Side-chain substitutions in a minibinder against an SRPBCC family protein

The target, an SRPBCC family protein from the Patescibacteria group: MIKVAKVGSSISINKPIEEVFDYTASPFNGPAFIPNLMENTNINPEKPGVGQTFNWRFNLAGLDLTGNGVGTKYERPHLAEIKTTGGGESIWTYKFNEKDGGTKVTIEVEYKLPEGVLKKVTNPPVIDKLNQHSAEEMLKNLKVILEESS

The starting binder, 68 residues long: MTTREKAEAVVDVFLADGGDNWIVLYGEMAQTIADFEEENTPDGLTDDEFFAFARQLEDAIAEVLRER

Predicted structure:
Amino acid sequence: MIKVAKVGSSISINKPIEEVFDYTASPFNGPAFIPNLMENTNINPEKPGVGQTFNWRFNLAGLDLTGNGVGTKYERPHLAEIKTTGGGESIWTYKFNEKDGGTKVTIEVEYKLPEGVLKKVTNPPVIDKLNQHSAEEMLKNLKVILEESS
Amino acid sequence: MTTREKAEAVVDVFLADGGDNWIVLYGEMAQTIADFEEENTPDGLTDDEFFAFARQLEDAIAEVLRER
């Protein structure tokens, strides 16, 4: 049985929405804030938007996973969505709203849990807890980078 | 079992399955963490302890994989 799962988190960043959006939505910056993402390469075209493609390399316990991503939504400065393939299939949705003079960033990640994973884990909440933590870590990293870079 | 011995067990399962299916590796890692939580019942783990172990296990698995 394949389970479709979704995690999500939000954070407030004390920077203008356009600055936060432009940093977050560029694949060039992903490795700086996404845990275990080693690189994004072959980014084409270099300007973000629907149809922008790239290759990603991710580390899981020393194992190099590779695949590709494609921008599927781009509504600057409020919404960016990326579909990734190769290490599993995921949809990454970034939402941005002005709040209290800064920006609220919401990340939602939808992913598939194949039966092999479900059978191996008698307590599925461990997987969700790990993935939720990664989403929270992404946002904390992003906040530090953006608030400390200027 | 030590963290290193747990990591060796995870890698053994992964390699026995063919050594090319990250889903098997991820599943065994998650099960090993769940087992570690069970070893600590009824008190359980704080979130800090949970994620510290998860990080230690992942690092140990990476080390074992490099050696093999």

The site combines a hydrophobic strand-and-loop patch (target L60, A61, L63 and L65) with a largely helical stretch from target P114 to H133. The binder's second helix spans both, and its third runs from target K129 to A61. Every structure and binding effect described here is a computational prediction, not a measurement. Substituted positions always belong to the binder, and the incumbent is the best design so far.

Design 1 changes F to W at position 51 and A to S at position 54. F51 rests against target K129, L130 and H133, while A54 grazes L130. Predicted binding deteriorates versus the incumbent. Both replacements keep those contacts, but binder W22 loses target L60. Extra bulk or polarity beside target L130 may be unwelcome.

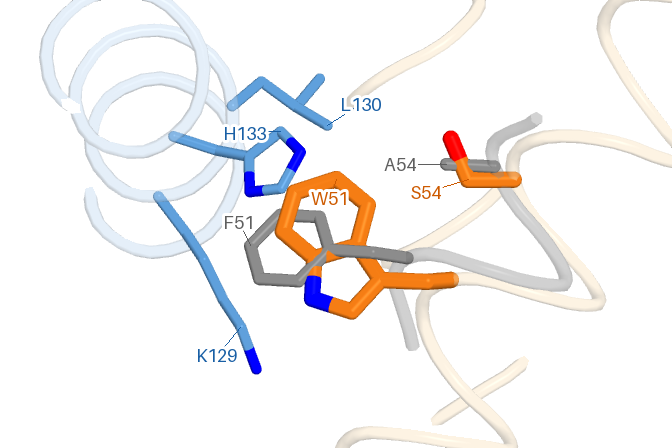
F to W at position 51 and A to S at position 54, old side chains gray and new orange, with target K129, L130 and H133 in blue. Dashes in these pictures mark polar contacts in a single prediction; the text counts only contacts that most of the models share.

Design 2 changes I to F at position 33 and L to T at position 65. I33 contacts target V126 and L130, and binder L65 brushes target A61. The variant is predicted to bind much worse. F33 keeps the same partners and T65 reaches target L63, but contacts shift around binder positions 21 to 26, suggesting that the second helix sits differently.

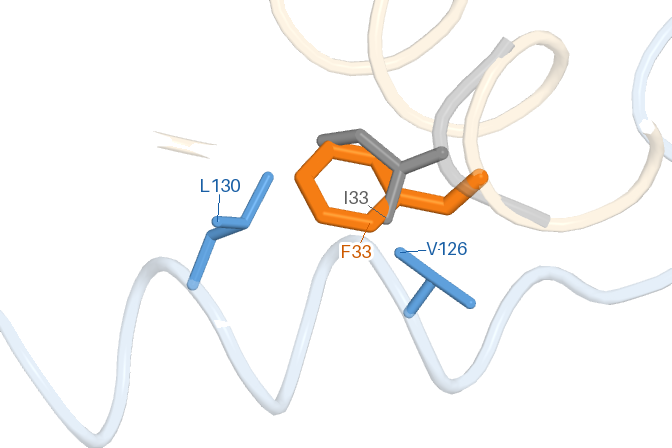
I to F at position 33, with target V126 and L130.

Design 3 changes E to I at position 28, which has no steady partner, and A to H at position 34, which skims target N123 and V126. The pair has essentially no effect on predicted binding. I28 meets target K120 and H34 hydrogen-bonds to N123, gains perhaps offset by other residues losing target V126 and I127. The incumbent stays.

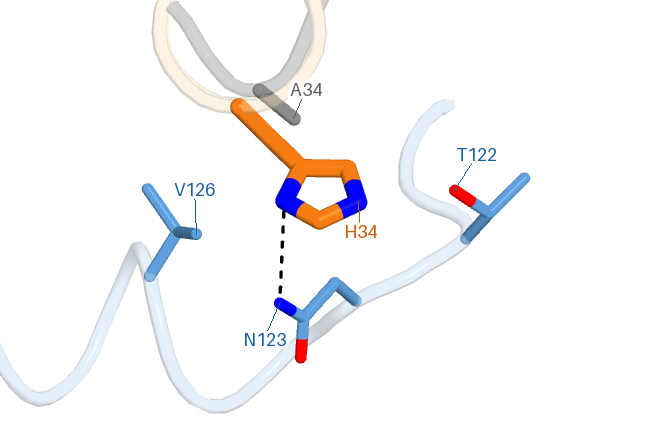
A to H at position 34, with target T122, N123 and V126.

Design 4 changes A to P at position 30 and E to D at position 37. A30 lies against target V126 and I127, and E37 just reaches V126. Together they push predicted binding sharply downward. No reliable bound arrangement emerges. Proline, which cannot donate a backbone hydrogen bond, probably disrupts the second helix, though its effect is not isolated.

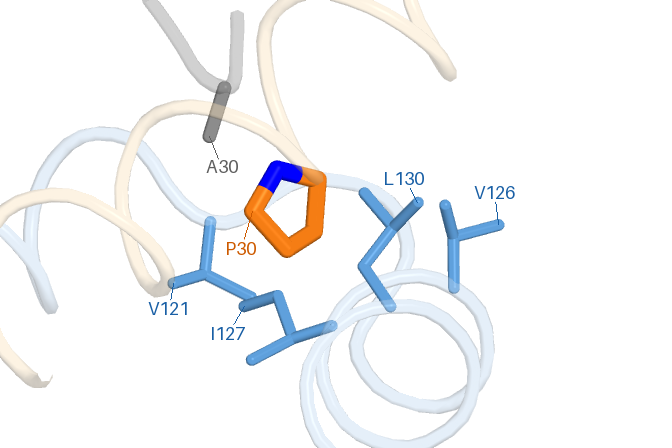
A to P at position 30, with target V121, V126, I127 and L130.

Design 5 changes E to F at the unengaged position 28 and F to M at position 50, where the ring covers target V126, K129 and L130. Computed binding deteriorates greatly. F28 finds target K120, but M50 keeps only K129, so lost hydrophobic coverage is a plausible cause.

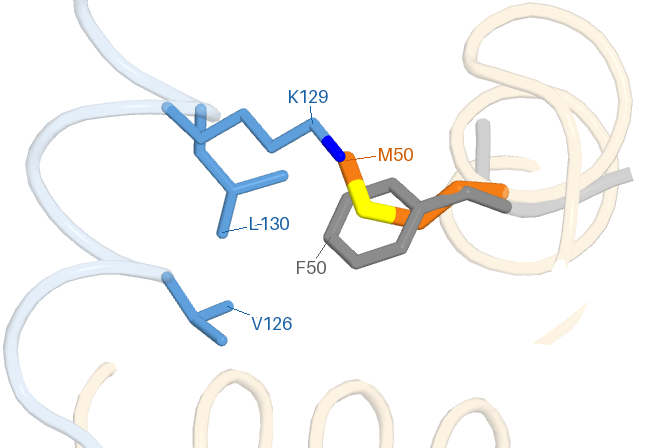
F to M at position 50, with target V126, K129 and L130.

Design 6 changes A to I at position 62, which touches target A61. This variant binds worse in the prediction. I62 keeps that contact, while binder M29 loses target L60. The branched side chain may crowd a close approach to the loop.

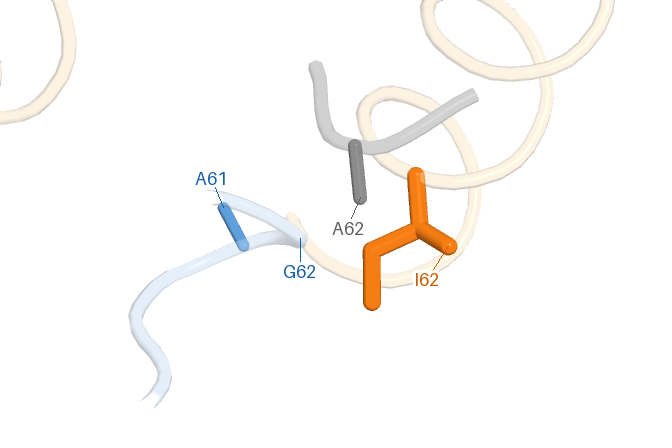
A to I at position 62, with target A61 and G62.

Design 7 changes E to Q at position 28, still without a steady partner. The substitution leaves expected binding about level and is not kept. Q28 only grazes target K120, suggesting that the charge matters little in this background.

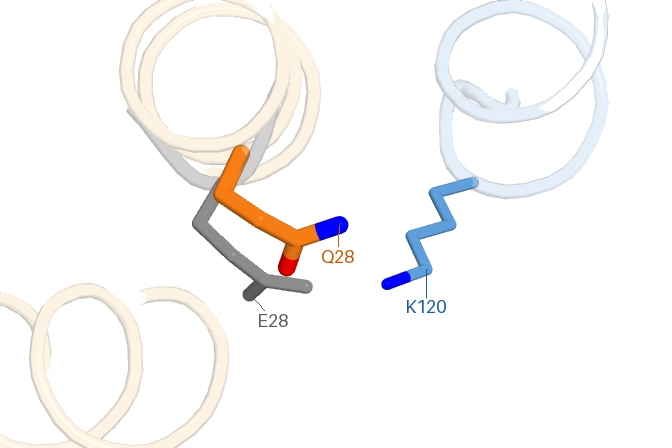
E to Q at position 28, with target K120.

Design 8 changes G to A at position 27 and L to K at position 65, which lightly touch target V117 and A61 respectively. The pair drives modelled binding far down. A27 meets target V117 and I127, and K65 meets L63, but binder W22, I23 and Y26 lose target L60, V117 and I127 respectively. That rearrangement may be the cost, though it cannot be assigned to either substitution.

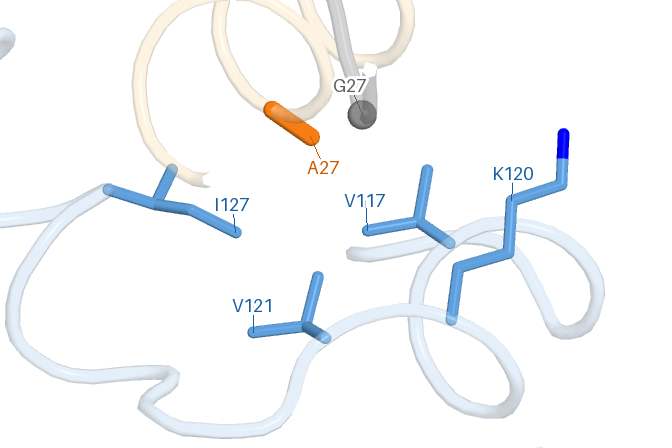
G to A at position 27, with target V117, K120, V121 and I127.

Design 9 changes W to I at position 22 and E to W at position 58. W22 spans target L60, L65 and G87, while E58 touches A61 and hydrogen-bonds to its backbone. Predicted binding falls far below the incumbent's. I22 misses target G87, W58 trades A61 for L60, and binder Y26 and M29 lose that leucine. Packing across the hydrophobic patch appears disturbed.

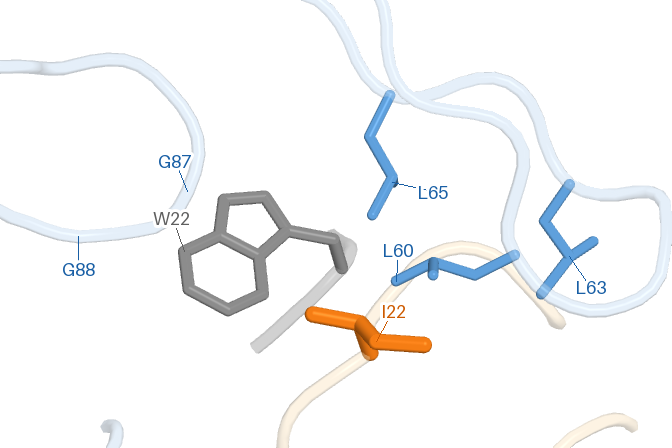
W to I at position 22, with target L60, L63, L65, G87 and G88.

Design 10 changes only E to W at position 58, the hydrogen-bond partner of target A61. The variant is expected to bind worse. W58 touches that alanine without the bond, and its bulk may fit poorly. The steeper fall in design 9 suggests that replacing W22 carries its own cost.

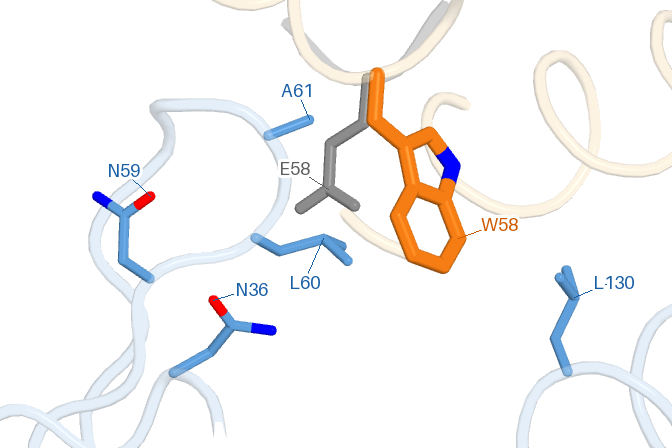
E to W at position 58, with target N59, L60 and A61.

Design 11 changes F to Y at position 14, which contacts target L63, and G to A at position 27, which brushes V117. The pair improves predicted binding and becomes the incumbent. Y14 keeps target L63, and A27 settles against V117 and K120. Binder E37 gains a salt bridge to target K129, although binder Y26 loses its hydrogen bond to target N131. Alanine may fill a gap and steady the helix, but the tyrosine could also contribute.

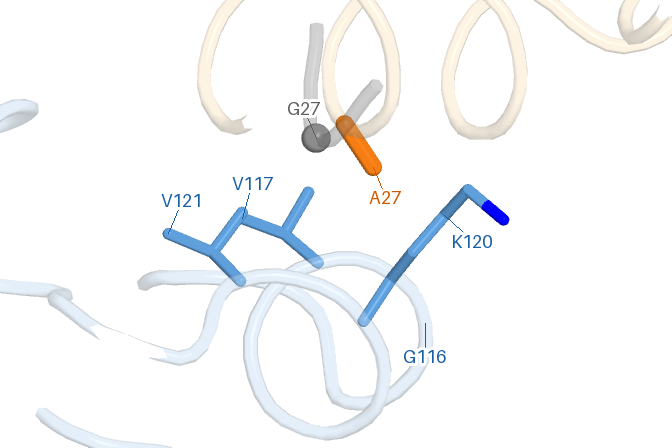
G to A at position 27, with target G116, V117, K120 and V121.

Design 12 changes E to K at position 28, now salt-bridged to target K120, and E to D at position 58, bonded to the backbone of target A61. Modelled binding deteriorates sharply. D58 keeps its bond, but K28 has no steady partner and binder A27 loses target V117. Repulsion between the lysines is plausible, as is strain from the shorter acid.

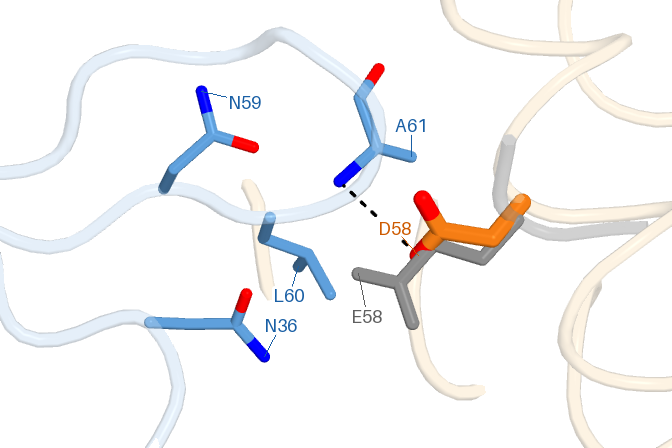
E to D at position 58, with target N36, N59, L60 and A61.

Design 13 changes A to M at position 30, which now only skims target V121, V126 and I127. The variant is predicted to bind better and is carried forward. M30 lies against target I127 and L130, its long, flexible side chain apparently filling hydrophobic space beyond alanine's reach.

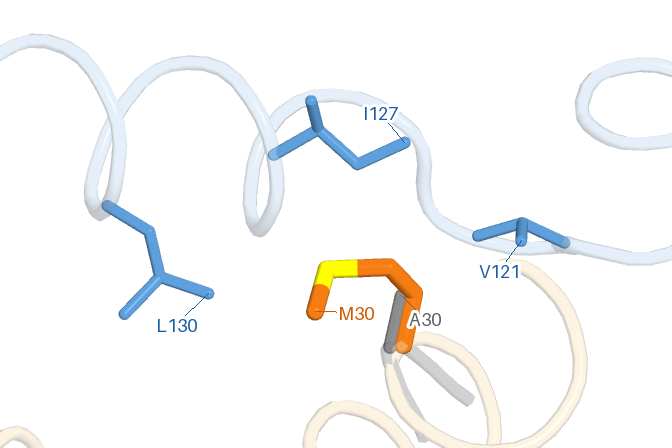
A to M at position 30, with target V121, I127 and L130.

Design 14 changes W to Q at position 22 and F to T at position 51. W22 covers target L60, L65 and G87, and F51 covers K129, L130 and H133. The pair weakens computed binding. Q22 touches target L63 and L65 and hydrogen-bonds to the D64 backbone, while T51 keeps only H133. Binder D47 also loses its salt bridge to target K129. The new bond probably cannot repay the lost aromatic packing.

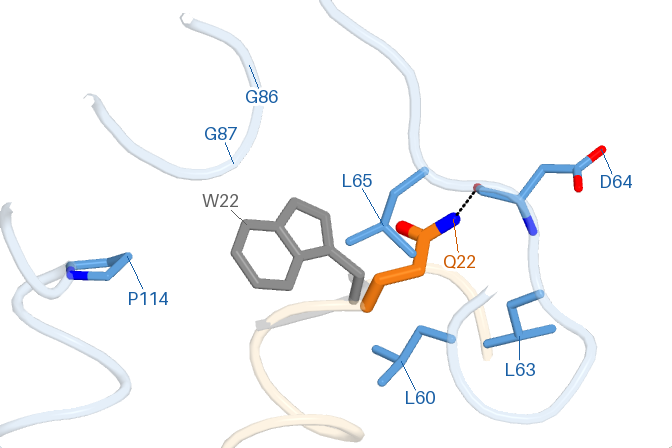
W to Q at position 22, with target L60, L63, D64, L65 and G87.

Design 15 changes L to F at position 25, which contacts target L63, and P to G at position 42, a loop residue with no steady partner. The pair pushes predicted binding upward, and both are kept. F25 spans target L60, A61 and L63, and binder M29 regains L60, although binder E58 loses its hydrogen bond. Broader hydrophobic coverage is the likely reason, but loop flexibility may also help.

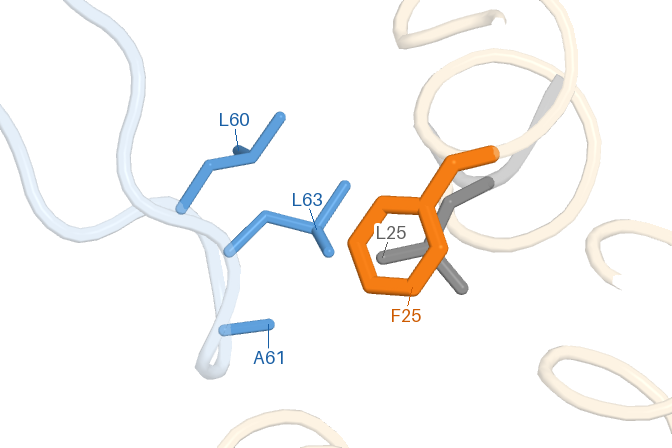
L to F at position 25, with target L60, A61 and L63.

Design 16 changes L to K at position 65, now against target G62 and L63. Predicted binding holds steady, and the incumbent keeps its leucine. K65 retains both contacts, presumably through its hydrocarbon stem. Both substitutions from design 8 are thus tolerated in other settings, so that loss seems to depend on their combination or background.

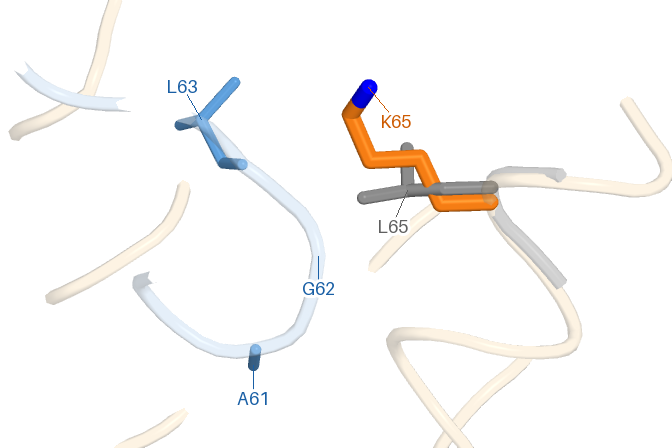
L to K at position 65, with target A61, G62 and L63.

The best overall is design 15, predicted to bind far better than the start. It carries Y14, F25, A27, M30 and G42: MTTREKAEAVVDVYLADGGDNWIVFYAEMMQTIADFEEENTGDGLTDDEFFAFARQLEDAIAEVLRER

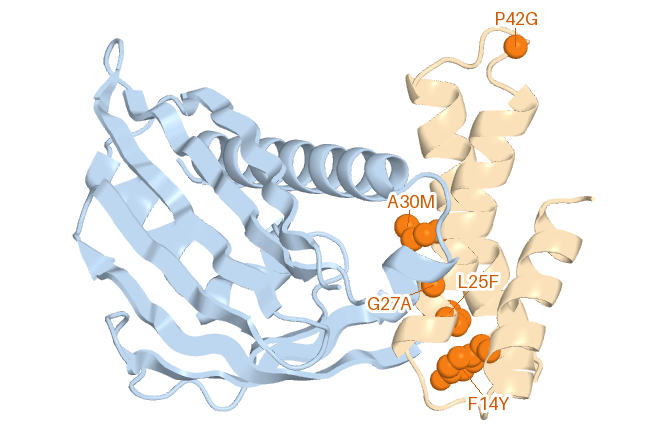
The whole final complex, target pale blue and binder pale orange, with side chains that differ from the start as orange spheres.

The predictions favor broad hydrophobic coverage of both parts of the site. Binder aromatics at 14, 22, 25 and 26 cover target L60, L63 and L65. Alanine at 27 fits against target V117, methionine at 30 reaches I127 and L130, and phenylalanines at 50 and 51 cover the helix from V126 to H133. Around these, binder E28 pairs with target K120, binder E37 and D47 pair with target K129, and binder Q31 hydrogen-bonds to target T122. Near target A61, glutamate at 58 and alanine at 62 fare better than the bulkier replacements tried. Among the retained substitutions, only M30 shows its benefit alone. On the weaker evidence of paired substitutions, the predictions argue against proline in the second helix, a positive charge at 28, an aromatic at 33, and giving up the rings at 22, 50 or 51.